# A nanobody against the helical face of a DUF3077 protein

A tryptophan, the only one in the chain, marks the binding site on this DUF3077 domain-containing protein. It lies between an acidic patch and a largely nonpolar helical surface.

Target sequence: MSKETGKTVGVVDFIRSEQSPTGLFRIAPGVPCDYALEQASTVLGCVHKLIQAGLLDEDGEMMWAAYFLCEFAKSIVDDVGLGMQKA

Starting nanobody (VHH): QVQLQESGGGLVQPGGSLRLSCAASGRISSNSLASWFRQAPGKEREFVAVAIGRSGLTFYADSVQGRFTVSRDDAKNTVYLQMNSLKPEDTAVYYCAIFRLKSRRDLSRYWGQGTQVTVSS

This is the structural model for those sequences.
Amino acid sequence: MSKETGKTVGVVDFIRSEQSPTGLFRIAPGVPCDYALEQASTVLGCVHKLIQAGLLDEDGEMMWAAYFLCEFAKSIVDDVGLGMQKA
Amino acid sequence: QVQLQESGGGLVQPGGSLRLSCAASGRISSNSLASWFRQAPGKEREFVAVAIGRSGLTFYADSVQGRFTVSRDDAKNTVYLQMNSLKPEDTAVYYCAIFRLKSRRDLSRYWGQGTQVTVSS
Repeated sequence: MSKETGKTVGVVDFIRSEQSPTGLFRIAPGVPCDYALEQASTVLGCVHKLIQAGLLDEDGEMMWAAYFLCEFAKSIVDDVGLGMQKA
Repeated sequence: QVQLQESGGGLVQPGGSLRLSCAASGRISSNSLASWFRQAPGKEREFVAVAIGRSGLTFYADSVQGRFTVSRDDAKNTVYLQMNSLKPEDTAVYYCAIFRLKSRRDLSRYWGQGTQVTVSS
């Protein structure tokens, strides 16, 4: 058994608005934390690339994409943190 | 409508530090991108740093990574850029920018007037 046996808790939600203070998405429970962290790492790499390209392009859709992907990555890390504490 | 005012620029020797501030006239919402750009004479404006949302997730241009830190203080409606280990190539006018993402049809871009940073021995 390794530290990688921890699972996501599935309580972190994200993508909120004034019309919907409940997050539109939620981290699925029971996902292996090592897999979830790999996805978060990949997403952050994508954000880094979008920032470099999107700000040069000044495209509003790229700004939205960076925002959404940061919400995904942050939410994965936060939920994984909870799962690792339980493990 | 948000007005932005930068401060903290000046003349500094290579290796020195400066802290730029950007005061916003209104609340910086949690889904805003708070960013810094710079423009050296004869060059296009370039990205320096961004803080995305309220979470503290930050990203930097490769040329400043590890030397600059962007942050925000929501209680003061202020964005900061801590610049350490300054080099002559960092000489530029630095602009604060807030990109407010309310909806697809309601995306607003606010820019400050700029503050001069000069790194020279």

All structures and binding outcomes here come from computation, and none has been measured. Numbering runs sequentially along each chain and follows no antibody scheme.

The nanobody's CDR1 meets target Met63 and Tyr67, its CDR2 covers the surface around target Ile51 and Cys70, and its CDR3 reaches target Trp64, Glu58 and Glu61. Each round mutates the working design, meaning the best nanobody so far, and mutations carry forward only where stated.

## Round 1: p.Leu33Asn, p.Ser103Arg

With these CDR1 and CDR3 mutations, predicted binding is far weaker. Leu33 rests on target Met63, while Ser103 only grazes target Trp64. The variant has no reliable placement, but a polar amide is plausibly a poor partner for methionine.

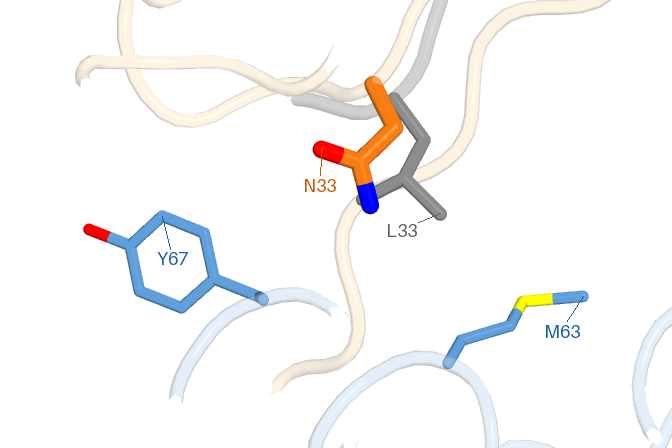
p.Leu33Asn is overlaid on the earlier pose beside Met63 and Tyr67, with the old side chain gray, the new one orange and target residues blue. Throughout, dashed lines are the polar contacts of just the one model drawn; the text goes by what most predictions agree on, which may be fewer bonds.

## Round 2: p.Phe59Gly, p.Ser103Arg, p.Arg109Lys

This trio is predicted to bind far worse, and its pose is uncertain. In CDR2, Phe59 covers target Leu44, Val47, His48, Ile51 and Cys70, a surface that glycine would leave bare. The CDR3 mutations may contribute, since Arg109 hydrogen-bonds to the backbone of target Glu58.

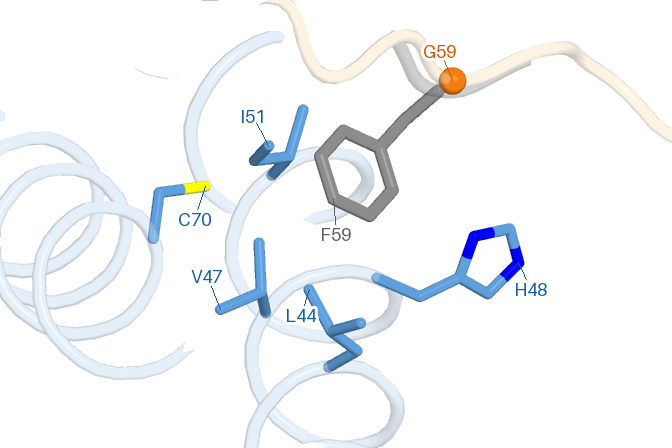
p.Phe59Gly is shown with target Leu44, Val47, His48, Ile51 and Cys70.

## Round 3: p.Asn31Met, p.Leu101Ile, p.Arg109Tyr

These mutations give much lower predicted affinity, with no dependable pose. Asn31 of CDR1 touches target Tyr67, and Leu101 of CDR3 fits against target Met63, Trp64 and Tyr67. Isoleucine branches closer to the backbone and may spoil that fit, while tyrosine may not replace the hydrogen bond from Arg109.

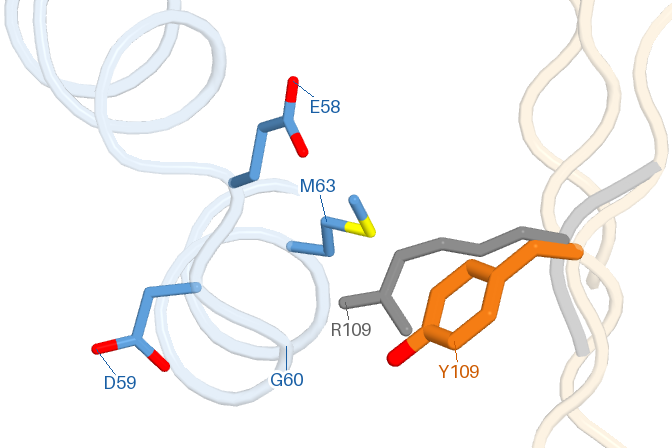
p.Arg109Tyr is overlaid on the earlier pose near target Glu58, Asp59, Gly60 and Met63.

## Round 4: p.Ile52Trp, p.Arg54Trp

With two tryptophans in CDR2, the nanobody is expected to be a far weaker binder. Replacing Arg54 removes a positive charge near target Arg16, but Ile52 already sits among target Ile51, Tyr67 and Cys70. The large rings may crowd the site, although no trustworthy pose confirms this.

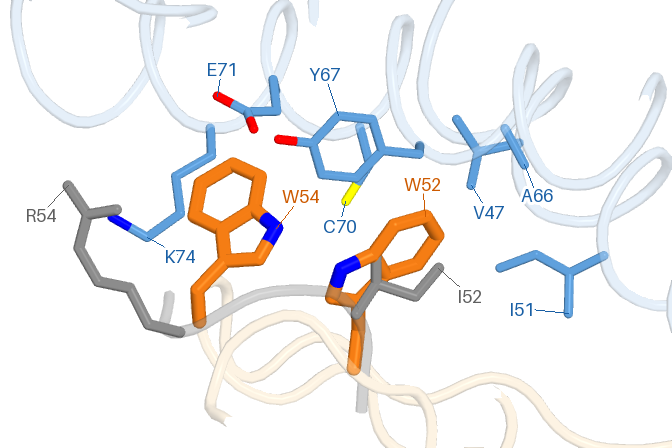
p.Ile52Trp and p.Arg54Trp appear with target Ile51, Tyr67, Cys70 and Glu71.

## Round 5: p.Phe99Ser, p.Arg109Asn

Shortening these CDR3 side chains makes predicted binding much weaker and leaves the complex ill-defined. Phe99 lies against target Leu55 and Met63, which serine is unlikely to cover. Asparagine may also fall short of the target Glu58 backbone.

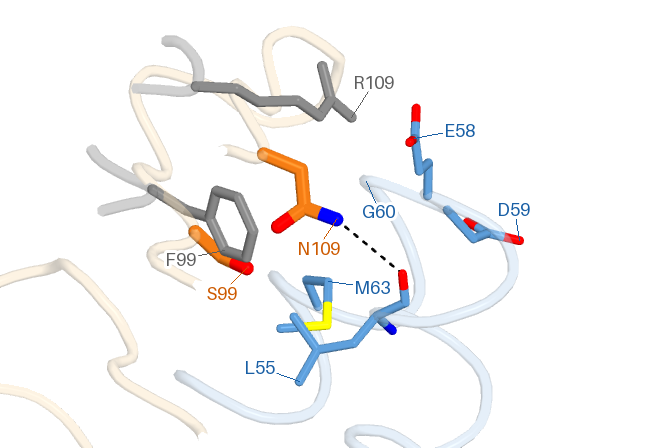
p.Phe99Ser and p.Arg109Asn are drawn with target Leu55, Glu58 and Met63.

## Round 6: p.Ser30Val, p.Val50His, p.Ile52Arg

The triple mutant is predicted to bind far worse and cannot be placed reliably. Ser30 of CDR1 hardly reaches the target, but Val50 and Ile52 of CDR2 both press on target Ile51. Burying polar or charged groups there probably costs hydration without offering them a partner.

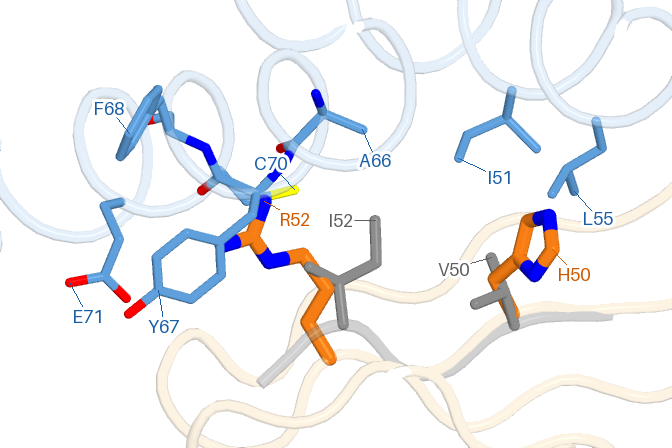
p.Val50His and p.Ile52Arg are overlaid on the earlier pose near target Ile51, Leu55, Tyr67 and Cys70.

## Round 7: p.Leu101Phe, p.Ser103Gly, p.Leu107Asp

For this CDR3 set, predicted affinity is lower. Phe101 keeps the leucine's partners, and Gly103 remains peripheral. Asp107 trades packing on target Gly60 and Met63 for contact and a hydrogen bond with target Trp64, and Arg109 loses its backbone partner. The new bonds, including one from Asn31 to target Tyr67, apparently fail to compensate.

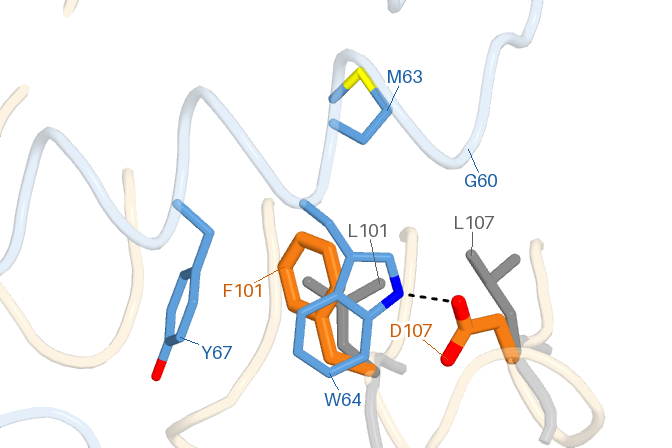
p.Leu101Phe and p.Leu107Asp are shown with target Gly60, Met63, Trp64 and Tyr67.

## Round 8: p.Leu33Phe, p.Leu57Trp

With these aromatic residues in CDR1 and CDR2, predicted binding is stronger, and both enter the working design. Leu33 reaches only target Met63, whereas Phe33 adds Ile51, Ala66 and Tyr67. Leu57 reaches only target Cys70, whereas Trp57 also spans Leu44, Ala73, Lys74 and Val77 and hydrogen-bonds to the Cys70 backbone. Both rings seem to fill unused nonpolar surface, and their contributions cannot be separated.

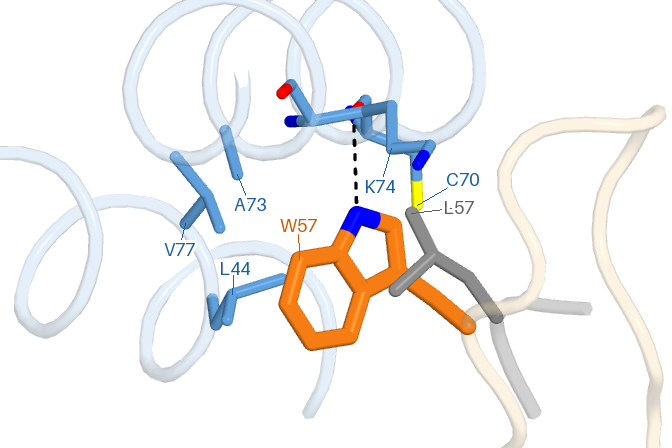
p.Leu57Trp appears with target Leu44, Cys70, Ala73, Lys74 and Val77.

## Round 9: p.Ser55Gly, p.Lys102Tyr, p.Arg109Asn

This variant is expected to be a much weaker binder. In CDR2, glycine gives up most of the contact that Ser55 makes with target Cys70 and Lys74, and it may loosen the loop. In CDR3, Tyr102 finds no lasting partner, and Asn109 loses the salt bridge that arginine now makes with target Glu58.

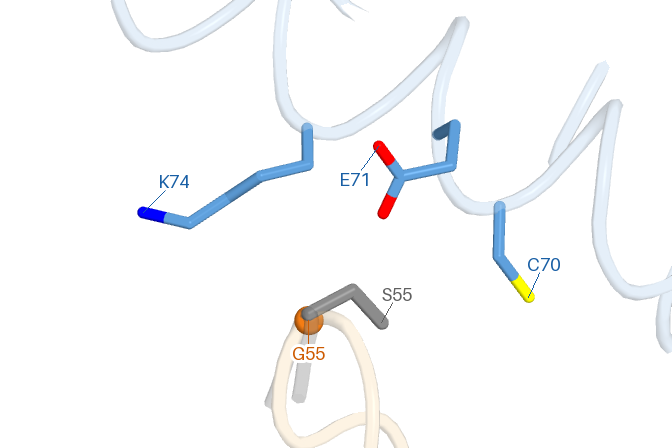
p.Ser55Gly is drawn with target Cys70, Glu71 and Lys74.

## Round 10: p.Ile52Leu, p.Leu101Val, p.Arg104His

Together these mutations lower predicted affinity sharply. Leu52 keeps target Cys70 but loses Ile51 and Tyr67, and Val101 retains only target Trp64. His104 in CDR3 forfeits a salt bridge to target Glu61. Side-chain shape and reach appear to matter even where hydrophobic character is preserved.

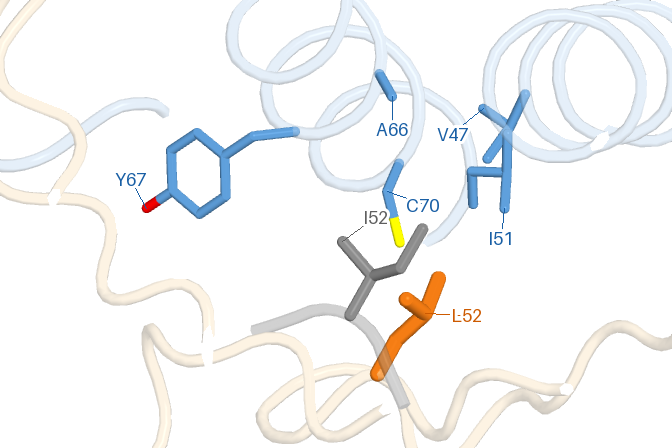
p.Ile52Leu is shown with target Ile51, Tyr67 and Cys70.

## Round 11: p.Lys102Phe, p.Arg105Lys

The CDR3 pair is predicted to bind worse. Position 102 only brushes target Trp64 with either side chain. Arg105 lies against target Glu61 and forms a salt bridge, whereas Lys105 holds no stable contact. Arginine's longer reach and broad charged group may supply what lysine cannot.

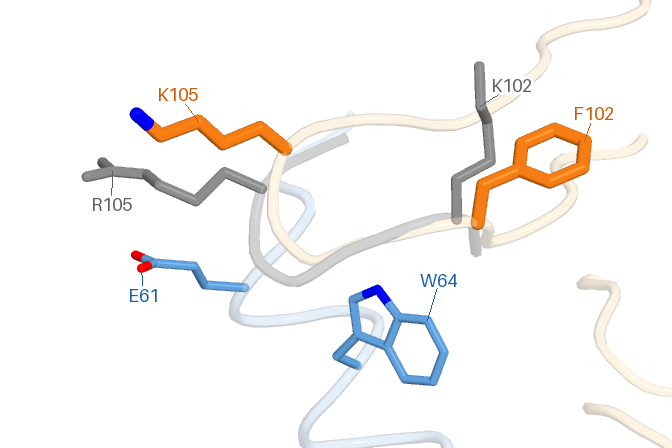
p.Lys102Phe and p.Arg105Lys appear with target Glu61 and Trp64.

## Round 12: p.Asn31Leu, p.Arg54Asn, p.Arg109Ser

With one mutation in each CDR, predicted affinity is higher, and this becomes the working design. Leu31 offers target Tyr67 a nonpolar neighbour in place of an amide. Arg54 has no settled partner, but Asn54 touches target Tyr67 and hydrogen-bonds to target Glu71. Ser109 replaces the salt bridge to target Glu58 with a hydrogen bond. Any of the three may contribute.

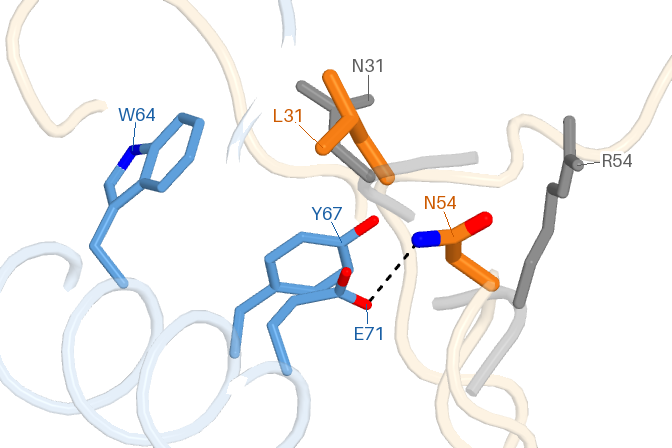
p.Asn31Leu and p.Arg54Asn are drawn with target Trp64, Tyr67 and Glu71.

## Round 13: p.Phe33Met, p.Ser55Asp, p.Leu107Tyr

Predicted binding is weaker with this combination. Tyr107 gains hydrogen bonds to target Glu58, but Met33 loses target Leu55 and Ala66, and Asp55 loses target Cys70. The bond from Asn54 to target Glu71 also disappears. These losses seem to outweigh the additions.

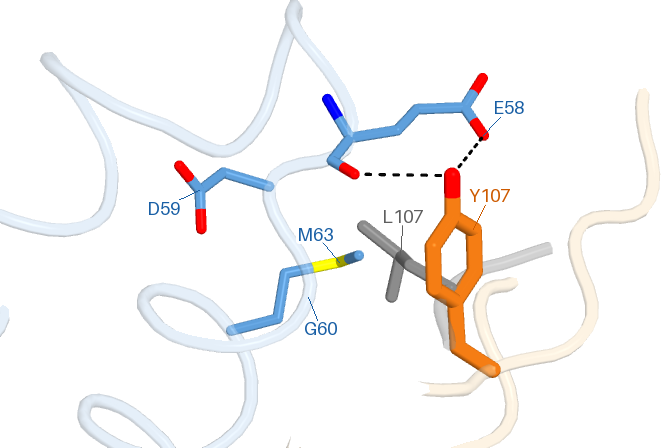
p.Leu107Tyr is shown with target Glu58, Asp59, Gly60 and Met63.

## Round 14: p.Ser30Phe, p.Phe59Ser

The double mutant is predicted to bind much worse. Phe30 finds nothing to hold at the interface edge. Ser59 hydrogen-bonds to target His48 but abandons the ring's packing against target Leu44, Val47, His48 and Ile51, probably a poor exchange.

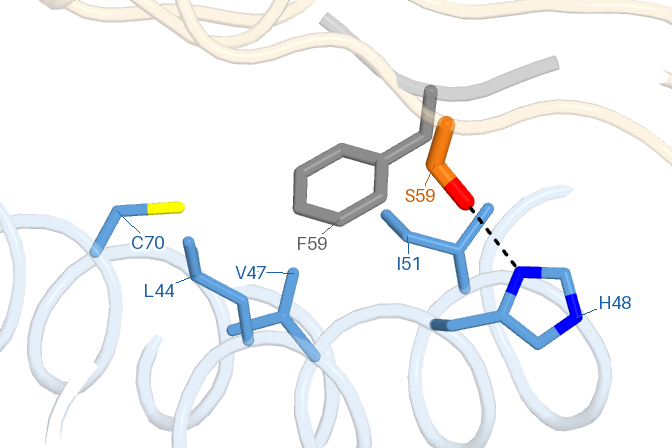
p.Phe59Ser appears with target Leu44, Val47, His48, Ile51 and Cys70.

## Round 15: p.Trp57Asp, p.Leu101Arg, p.Ser109Ala

After these mutations, predicted affinity is far lower and no convincing pose emerges. Trp57 and Leu101 cover largely nonpolar patches around target Cys70 and Met63, respectively, where charges would probably be costly to bury. Alanine also lacks the hydroxyl that Ser109 offers target Glu58.

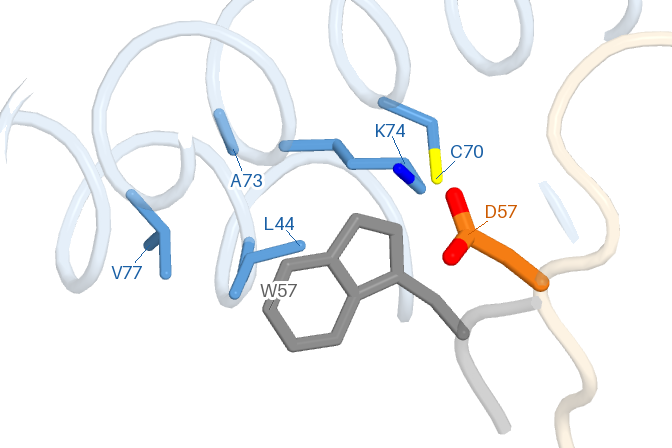
p.Trp57Asp is drawn with target Leu44, Cys70, Ala73, Lys74 and Val77.

## Round 16: p.Ile52Val, p.Asn54His

This CDR2 variant is expected to be a stronger binder and becomes the working design. Val52 touches target Tyr67 and Cys70, where isoleucine by now touches only the latter. His54 keeps the hydrogen bond to target Glu71 and shifts its packing there from Tyr67. Phe59 also regains target Cys70, suggesting that the pair lets the loop settle more closely.

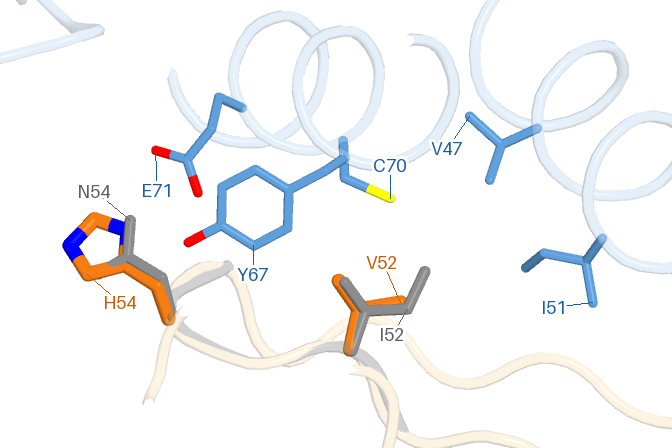
p.Ile52Val and p.Asn54His are shown with target Tyr67, Cys70 and Glu71.

## Round 17: p.Phe33Pro, p.Leu107Ile

These mutations leave predicted binding far weaker and the pose unresolved. Proline removes the aromatic ring that spans target Leu55, Met63, Ala66 and Tyr67, and it may distort CDR1. Isoleucine could also disturb the fit of Leu107 against target Glu58 and Met63.

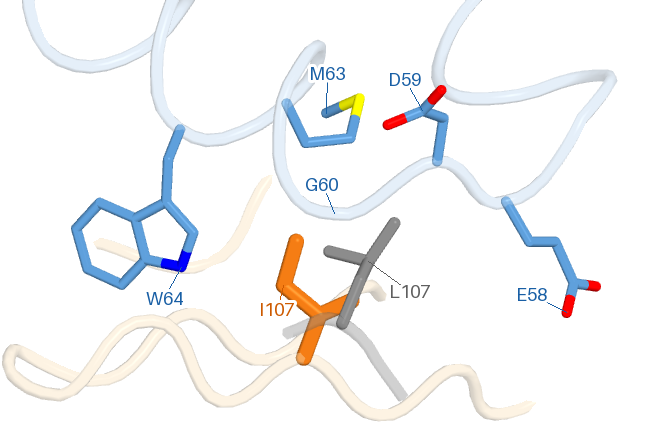
p.Leu107Ile appears with target Glu58, Gly60, Met63 and Trp64.

## Round 18: p.Ser55Val, p.Phe59Tyr

With this CDR2 pair, the nanobody is predicted to bind far worse. Val55 keeps the serine's partners, while Tyr59 loses target Leu44 and Cys70. Nearby, Val52 loses target Tyr67 and Trp57 loses target Val77. The added hydroxyl or the bulkier valine may displace the loop, though the contacts only partly explain so large a drop.

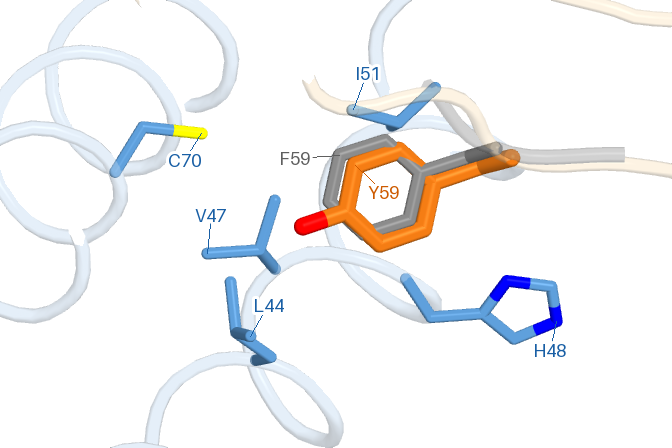
p.Phe59Tyr is drawn with target Leu44, Val47, His48, Ile51 and Cys70.

## Round 19: p.Ser55Met, p.Phe59His, p.Arg105Leu

Predicted affinity is much lower for this set. The smaller, more polar His59 retains only target Ile51. Leu105 still touches target Glu61 and Trp64 but cannot form the salt bridge. Met55 exchanges target Lys74 for Tyr67 and Glu71, apparently without making up the difference.

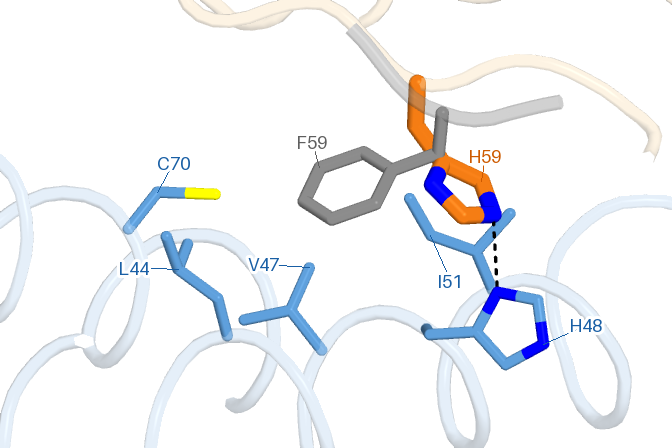
p.Phe59His is shown with target Leu44, Val47, His48, Ile51 and Cys70.

## The final design

The best design is that of round 16, which carries p.Asn31Leu, p.Leu33Phe, p.Ile52Val, p.Arg54His, p.Leu57Trp and p.Arg109Ser relative to the start. Its predicted binding is far stronger than the starting nanobody's, and its interface is modelled with confidence.

Final sequence: QVQLQESGGGLVQPGGSLRLSCAASGRISSLSFASWFRQAPGKEREFVAVAVGHSGWTFYADSVQGRFTVSRDDAKNTVYLQMNSLKPEDTAVYYCAIFRLKSRRDLSSYWGQGTQVTVSS

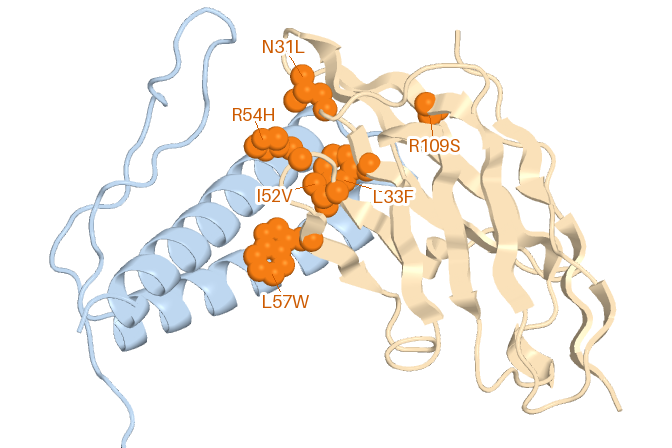
The final complex shows the target in pale blue and the binder in pale orange, with side chains that differ from the start as orange spheres.

## What this target wants from a binder

The predictions favor broad, closely fitted nonpolar coverage by three aromatic residues: Phe33 over target Met63 and Tyr67, Trp57 around target Cys70 and Ala73, and Phe59 over target Val47 and Ile51. Aliphatic binder residues at 31, 50, 52, 101 and 107 fill in around them, and framework Phe37 and Phe47 cover target Leu55.

At the acidic edges, the predictions favor well-placed hydrogen-bond donors: His54 for target Glu71, Arg105 for target Glu61 and Ser109 for target Glu58. Every variant that replaces binder Ser55 is predicted to bind worse.

They disfavor charges on the nonpolar patches, small replacements for the aromatic rings and large residues at binder position 52. Even conservative changes such as p.Phe59Tyr and p.Arg105Lys deserve caution. Because every round combines mutations, these preferences remain inferences about the individual positions.